The target is aspartate kinase from Eubacteriaceae.

Target sequence: MTTTYMESHSVDGLTVDHKNLMISLKKVPVHSIILTRCLSELSDAGVNVDIITQTAPVKNAFDVSFIVLERDLDKVKDIVNALGEEYPEIKITINKDITRLSVSGIGMRTQSGVAAKFFQVLADNDVQILMITTSEIRISCIIKIEDTEKAVAATKAAFDLED

Starting minibinder sequence: SREREMFEETLPASVGVARRRGVSEETIEEASEYVREAFPIAEELGNALQMIARAVNEFRELARRN

In silico complex, binder last:
Amino acid sequence: MTTTYMESHSVDGLTVDHKNLMISLKKVPVHSIILTRCLSELSDAGVNVDIITQTAPVKNAFDVSFIVLERDLDKVKDIVNALGEEYPEIKITINKDITRLSVSGIGMRTQSGVAAKFFQVLADNDVQILMITTSEIRISCIIKIEDTEKAVAATKAAFDLED
Amino acid sequence: SREREMFEETLPASVGVARRRGVSEETIEEASEYVREAFPIAEELGNALQMIARAVNEFRELARRN
Repeated sequence: MTTTYMESHSVDGLTVDHKNLMISLKKVPVHSIILTRCLSELSDAGVNVDIITQTAPVKNAFDVSFIVLERDLDKVKDIVNALGEEYPEIKITINKDITRLSVSGIGMRTQSGVAAKFFQVLADNDVQILMITTSEIRISCIIKIEDTEKAVAATKAAFDLED
Repeated sequence: SREREMFEETLPASVGVARRRGVSEETIEEASEYVREAFPIAEELGNALQMIARAVNEFRELARRN
């Protein structure tokens, strides 16, 4: 096995996962306990929280979004609705119309430009990227579920992936 | 950092999306300057990946509107 072979096949897998929800808390005051309480209560309820992002503060408030499993919807609703009643200044949304599109491959550790190519392919096909997460062997984008077919087709073509 | 390297590779590719759709070099330069100034701030706050997504989306939107 040679380094050249591994680099030639930097991406060898693509997955689509529809069983996620994107939760957003908007206008969260900086230095408040709201986010910490939200995440702690979700953890105590056994909800796995994935991909947490937040904006830079504007007017002493920020937005935060994170991913949970669709199967945890009822637990998440109970927690975030209670939080929204206690803190009426924040806005909470639950978005079910998303998918997680991921490319993977062990060769990605040693080949630059894979992420840039993936994002370029999505943008060239008018696919908005809602969230990004990465590991050494995987790049995942959260996108609108309505964009799934064109995003999958374009990504497969760009990385020479076949069924 | 790995995220900074990703940003430096992503920005030219995103500019390319807009340029291929005919977005003017002036508009591209203005958007690029904004994104380059915003990235280190986002990086310091732990939001590097979010800023990368925003940059990609900005040039996608410029391309779409043109």

All structures and effects on binding described here come from computation, not measurement.

## Mutant 1: N57L

The starting design is our baseline, and its Asn57, on helix 3, hydrogen-bonds to the backbone of target Ile129. With N57L, the binder is predicted to bind far more weakly, so we keep asparagine. The mutant finds no reliable pose. Leucine is similar in size but has no polar group, which probably leaves that stretch of target backbone without a partner.

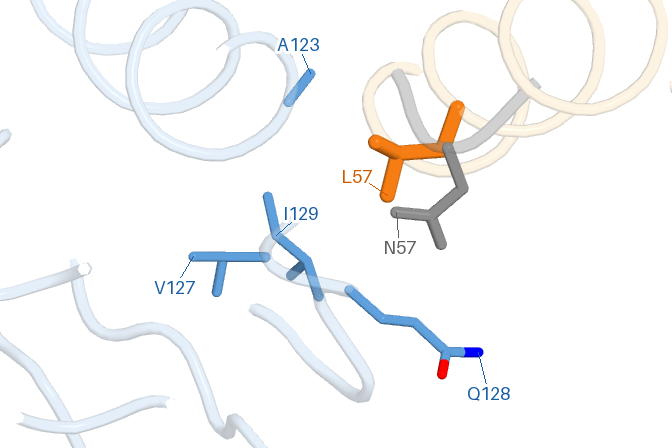
N57L near target Ala123, Val127, Gln128 and Ile129, with the old side chain gray, the new one orange and target residues blue. These views use one predicted model apiece and draw its polar contacts as dashes; the text follows the consensus of the predictions, so the two can differ.

## Mutant 2: N57T

N57T puts a hydroxyl in place of the amide that bonds to the backbone of target Ile129. The result is much inferior by the score, and the baseline stands. Again the binder cannot be placed with confidence. Threonine can form hydrogen bonds, but its hydroxyl sits closer to the helix and may fall short.

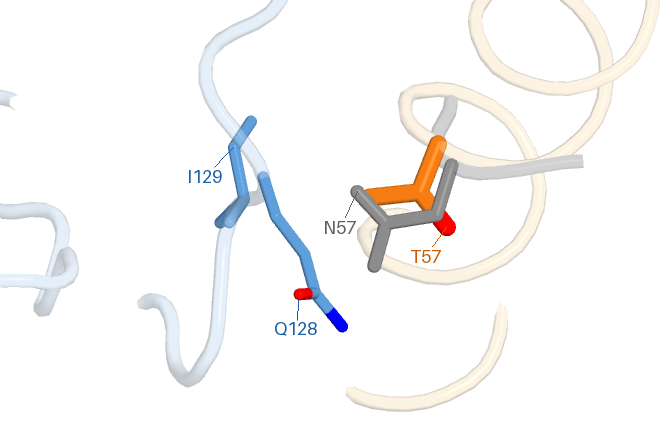
N57T, laid onto the baseline pose, beside target Gln128 and Ile129.

## Mutant 3: R60Y

Binder Arg60, one turn along helix 3, lies against target Ala123, Asp126 and Gln128 and forms a salt bridge with Asp126. R60Y is computed to be strongly unfavorable, so arginine stays. No trustworthy pose emerges. A rigid, neutral ring presumably replaces neither the charge nor the flexible chain that follows this surface.

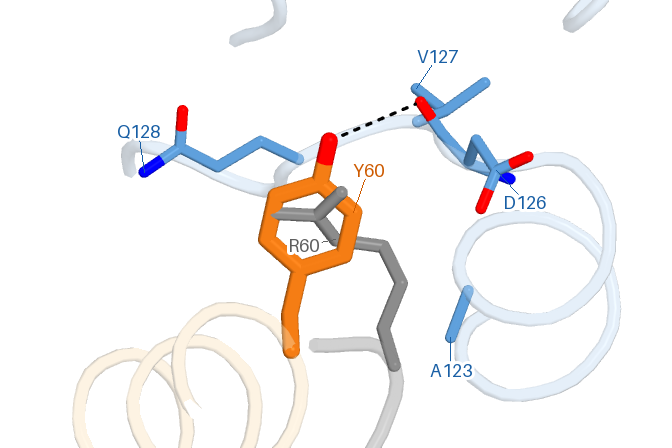
R60Y with target Ala123, Asp126, Val127 and Gln128.

## Mutant 4: N57S

N57S swaps binder Asn57, the partner of the target's Ile129 backbone, for a small polar residue. This is predicted to diminish binding severely and is dropped. The docking is uncertain, as with leucine and threonine. Together the three suggest that this position needs both the reach and the hydrogen bonding of asparagine.

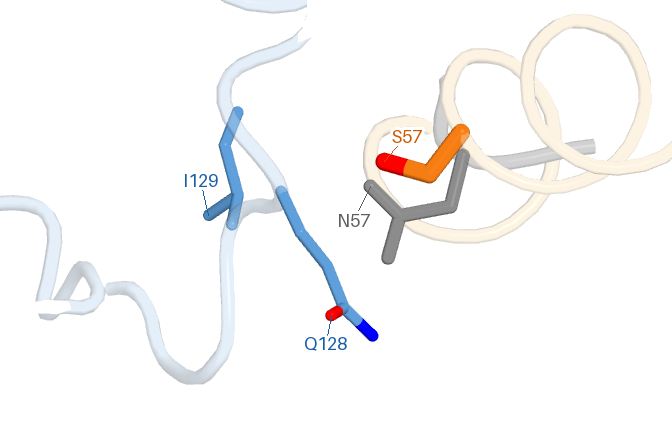
N57S next to target Gln128 and Ile129.

## Mutant 5: R2E

At the start of helix 1, binder Arg2 hydrogen-bonds to the backbone of target Ser135, and R2E reverses its charge. The modelled interface deteriorates sharply, leaving the baseline unchanged. Glu2 does form a salt bridge with target Arg109, but the backbone bond is gone. An acid may also sit poorly near target Glu136.

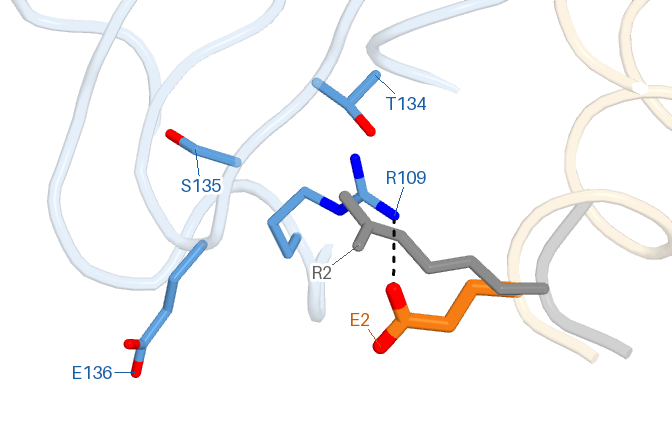
R2E among target Arg109, Thr134, Ser135 and Glu136.

## Mutant 6: Q50E

Binder Gln50, on helix 3, only grazes target Thr53, Gln54 and Thr55. Q50E keeps its shape and adds a negative charge. The mutant is predicted to bind more tightly and becomes the baseline. Glu50 now rests against target Thr53. A carboxylate may suit this hydroxyl-rich patch, though no new hydrogen bond appears to support that idea.

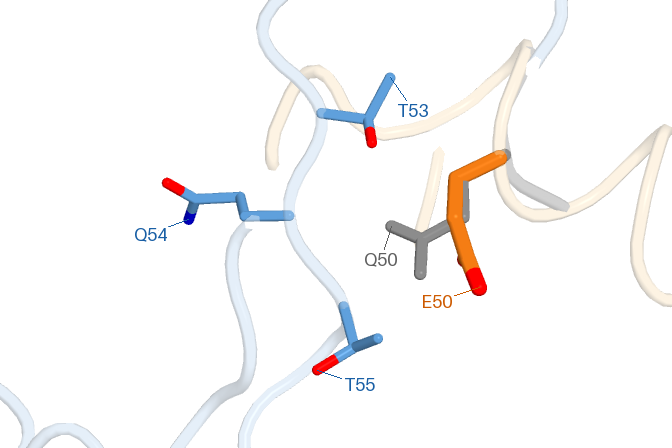
Q50E facing target Thr53, Gln54 and Thr55.

## Mutant 7: E9K/E50R

E9K/E50R turns two binder acids into bases. Glu9, on helix 1, touches target Ser112 and hydrogen-bonds to the backbone of Gly113, while Glu50 lies on target Thr53. The pair is computed to be highly unfavorable, and neither is kept.

Lys9 touches and hydrogen-bonds to target Ser112 but loses the Gly113 bond. Arg50 hydrogen-bonds to target Thr53 and packs against it and Thr55. These reasonable-looking contacts do not explain the drop. The swing toward positive charge might, but we cannot assign it to either position.

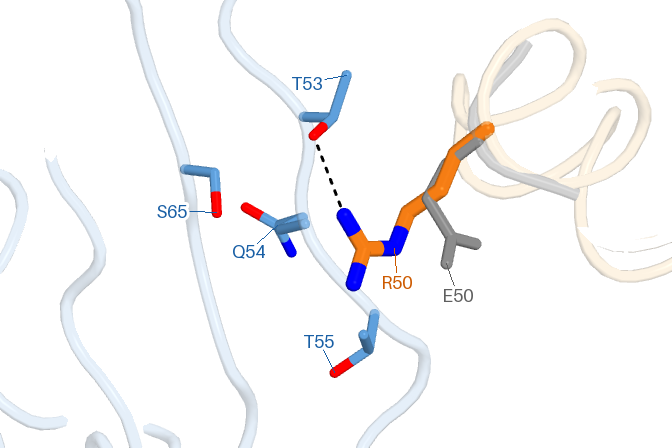
E50R with target Thr53, Gln54, Thr55 and Ser65.

## Mutant 8: E9A/A53V

E9A/A53V trims binder Glu9, which contacts target Ser112 and the Gly113 backbone, and enlarges binder Ala53, which sits on target Ile132. The modelled interface improves, and both mutations enter the baseline.

Ala9 still touches target Ser112, without the backbone bond. Val53 spreads across target Ile129, Met131 and Ile132, while binder Val56 loses touch with Ile129. Better filling of this hydrophobic strand surface is a plausible reason, although neither mutation is tested alone.

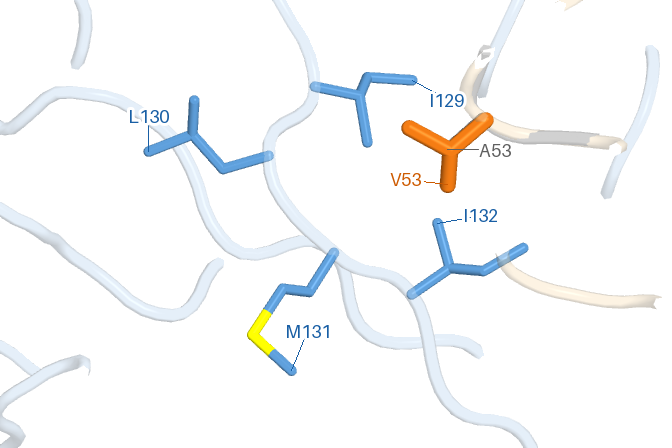
A53V against target Ile129, Leu130, Met131 and Ile132.

## Mutant 9: R2K

In the current baseline, binder Arg2 merely brushes target Gln111. R2K shortens it and keeps the charge. Predicted binding is essentially unchanged, so we stay with arginine. Lys2 has no persistent partner on the target. Set beside the earlier glutamate, this suggests that charge may matter more here than any particular contact, though the baselines differ.

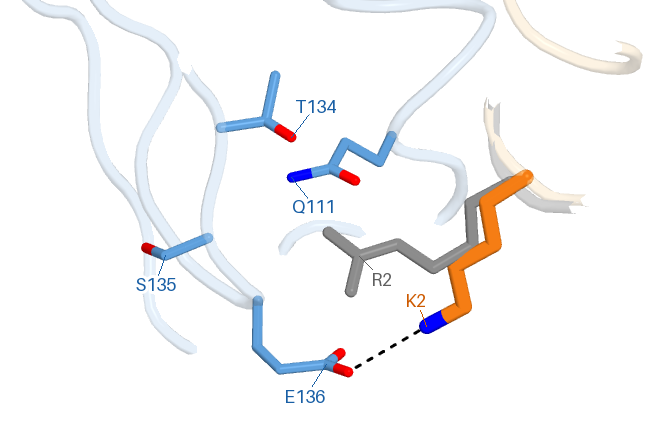
R2K near target Gln111, Thr134, Ser135 and Glu136.

## Mutant 10: M6Q/R60D

Binder Met6, on helix 1, packs against target Ala115 and Phe119, and binder Arg60 covers target Ala123 and Gln128 while pairing with Asp126. M6Q/R60D is far inferior by the score and is set aside. It yields no dependable pose. Glutamine brings a polar amide to a hydrophobic patch, and aspartate puts an acid opposite an acid. Either could account for the result.

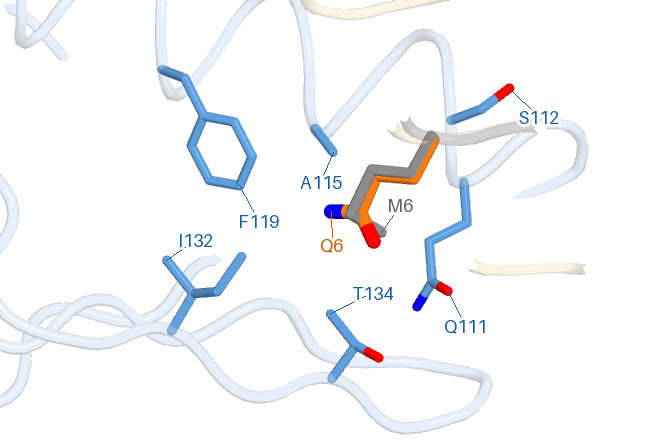
M6Q, laid onto the baseline pose, with target Gln111, Ser112, Ala115, Phe119, Ile132 and Thr134.

## Mutant 11: L49I

Binder Leu49, early in helix 3, packs against target Ile132, and L49I simply moves its branch point. A large loss of binding is predicted, so leucine remains. Ile49 still reaches target Ile132, but its neighbors suffer: binder Asn47 loses its packing on target Gln54, binder Ile52 on target Ile132, and binder Val53 on target Met131. Branching next to the backbone probably changes how the helix seats.

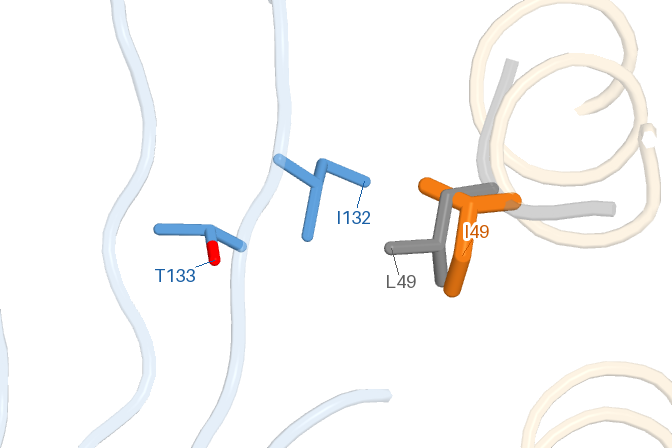
L49I beside target Ile132 and Thr133.

## Mutant 12: R20K/L49I

R20K/L49I combines isoleucine at binder position 49, over target Ile132, with a change to binder Arg20, which forms a salt bridge from helix 1 to target Asp124. The mutant is predicted to bind much more weakly and is discarded. Its placement on the target is unresolved. Since L49I is already damaging alone, this tells us little about the lysine.

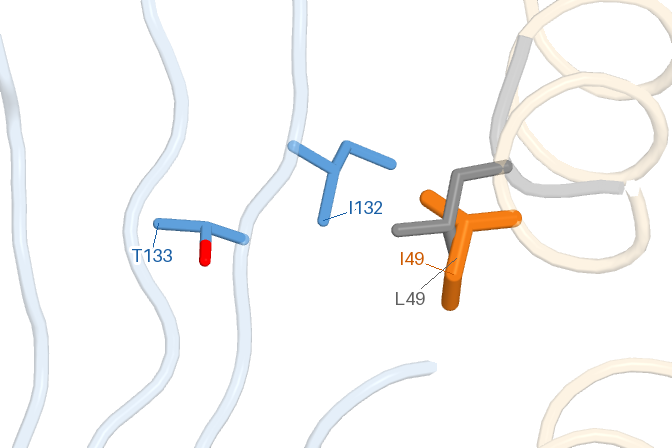
L49I in the double mutant, with target Ile132 and Thr133.

## Mutant 13: E50D

Binder Glu50 now leans on target Thr55, and E50D shortens it by one methylene. The change is computed to be about neutral, and glutamate is retained. Asp50 keeps the Thr55 contact. The two acids perform alike and glutamine does less well, so negative charge seems to count for more than length.

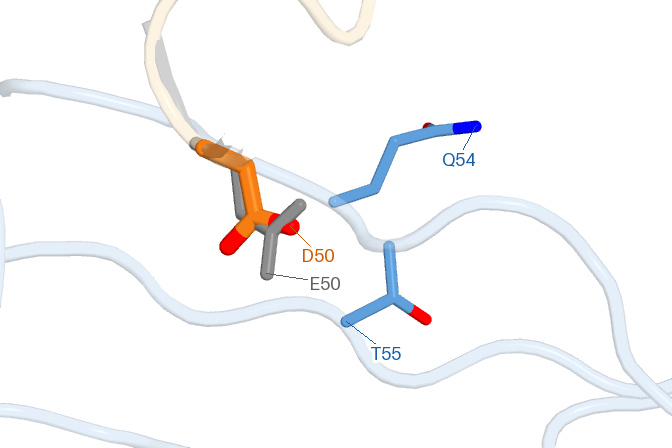
E50D alongside target Gln54 and Thr55.

## Mutant 14: L45F/L49A

Binder Leu45, on helix 2, touches target Ala56, and binder Leu49 sits on target Ile132. L45F/L49A enlarges the first and shrinks the second. This is predicted to diminish binding, and the baseline holds.

Phe45 makes no lasting contact with the target, while Ala49 still meets Ile132. Reduced hydrophobic packing at either site could be responsible. The penalty is milder than for L49I, hinting that a small residue at 49 is easier to accommodate than a differently branched one.

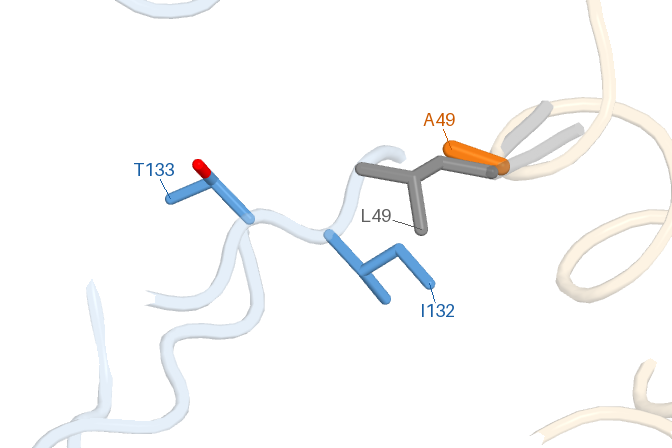
L49A opposite target Ile132 and Thr133.

## Mutant 15: R20E/L49E

R20E/L49E places acids at binder Arg20, the salt-bridge partner of target Asp124, and binder Leu49, which covers target Ile132. The modelled interface deteriorates drastically, and neither mutation goes forward. No convincing pose remains. Glu20 would be expected to repel target Asp124, and Glu49 would press a charge against a hydrophobic side chain, but their effects cannot be separated.

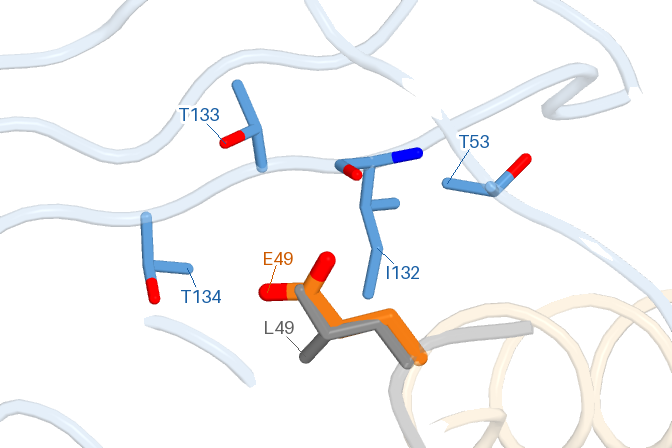
L49E with target Thr53, Ile132, Thr133 and Thr134.

## Mutant 16: R20K

Here R20K is made alone, at the binder's salt bridge to target Asp124. It comes out much inferior by the score, so Arg20 stays. Lys20 still forms the bridge, and the contacts offer no clear explanation. Perhaps arginine's longer reach and flat guanidinium engage the carboxylate in a way that a single amino group cannot.

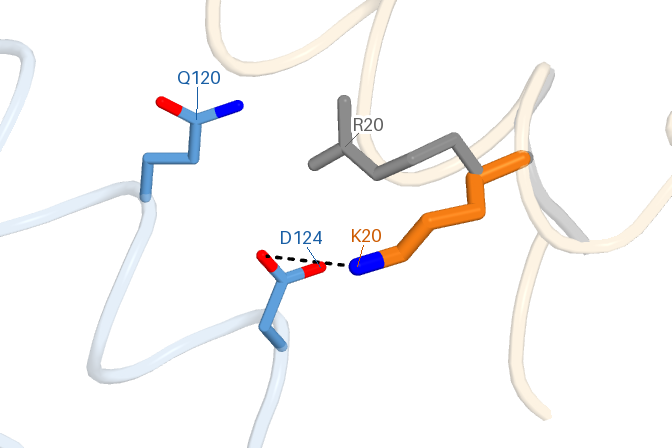
R20K with target Gln120 and Asp124.

## Mutant 17: R60E

R60E reverses the charge of binder Arg60, which pairs with target Asp126 and lies along Ala123 and Gln128. Much weaker binding is predicted, and the mutant is rejected. The binder has no well-defined position on the target. Repulsion from Asp126 is likely, but neutral tyrosine also fares badly, so losing arginine's salt bridge and packing may be enough.

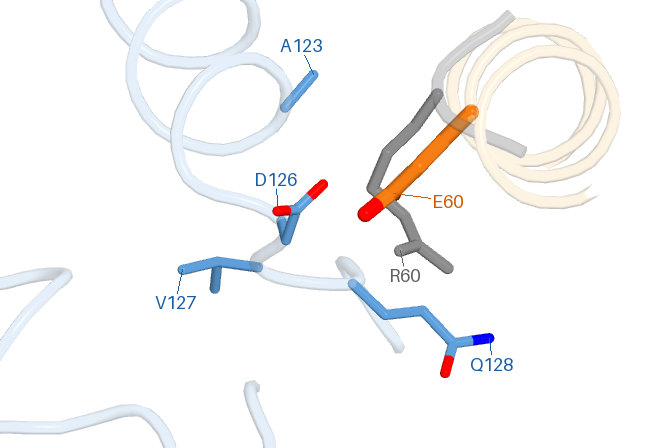
R60E near target Ala123, Asp126, Val127 and Gln128.

## Mutant 18: V56I

Binder Val56, in the middle of helix 3, packs against target Phe119, and V56I adds one carbon. The mutation is computed to be strongly unfavorable, so we keep valine. Ile56 touches both Phe119 and Ile129 of the target, but binder Ile52 loses its contact with Phe119. The site is probably already full, with extra bulk displacing a useful neighbor.

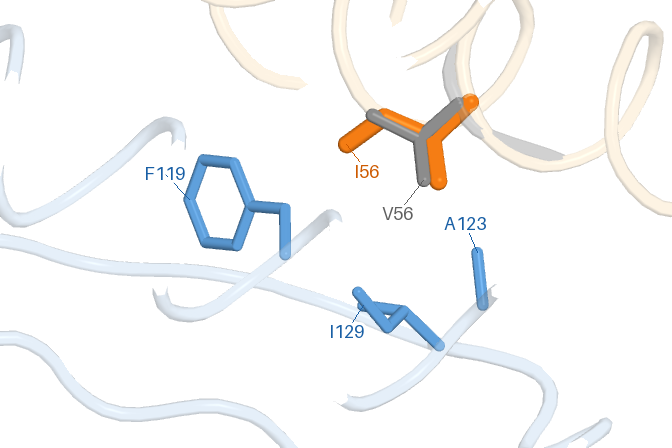
V56I with target Phe119, Ala123 and Ile129.

## Mutant 19: S14V

Binder Ser14, on helix 1, has no stable contact with the target. S14V makes it larger and hydrophobic. This is predicted to boost binding, and the mutant becomes the baseline.

Val14 itself only skims target Gln120 and Ala123. Elsewhere, binder Thr10 gains packing on target Phe119, and binder Asn47 regains the hydrogen bond to the target's Gln54 backbone seen in the starting design. The benefit therefore looks indirect, perhaps a better seating of the helices.

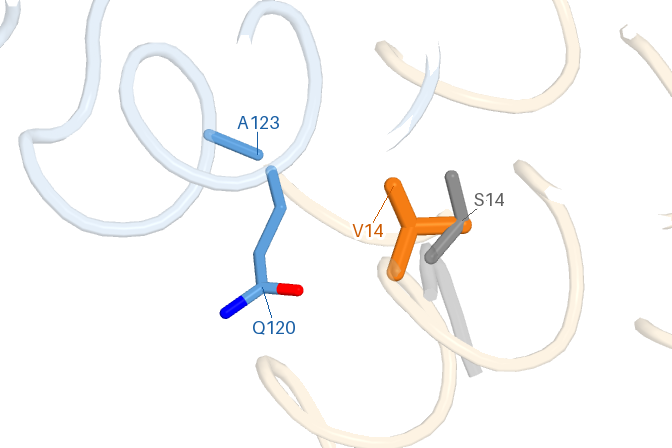
S14V near target Gln120 and Ala123.

## What the target wants

The best design carries E9A/S14V/Q50E/A53V. It is far superior to the start by the score, and its interface is modelled with confidence.

Final sequence: SREREMFEATLPAVVGVARRRGVSEETIEEASEYVREAFPIAEELGNALEMIVRAVNEFRELARRN

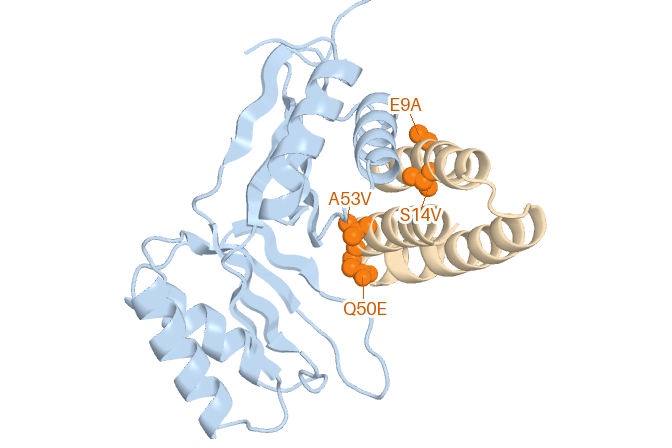
The final complex, with the target pale blue, the binder pale orange and side chains that differ from the start as orange spheres.

The predictions favor a closely fitted hydrophobic center. Binder Met6, Thr10, Ile52 and Val56 gather around target Phe119, while binder Leu49, Ile52 and Val53 cover target Ile132. Shape matters here, with leucine preferred to isoleucine at 49 and valine to isoleucine at 56. Valine at binder position 14 appears to support this packing. Val53 and Ala9 are favored as a pair, with their individual contributions unknown.

Around that center, the predictions favor specific polar side chains. The binder does best with Asn57 for the backbone of target Ile129, Arg20 for target Asp124 and Arg60 for target Asp126. Either acid serves at binder position 50, beside target Thr53 and Thr55, and either arginine or lysine at position 2.

The changes to avoid are acids at binder positions 2 and 60, and probably at 20 and 49, along with shorter or nonpolar substitutes for Asn57. Even conservative swaps call for care: lysine at 20 and isoleucine at 49 or 56 all keep their own contacts, yet each is predicted to bind far more weakly.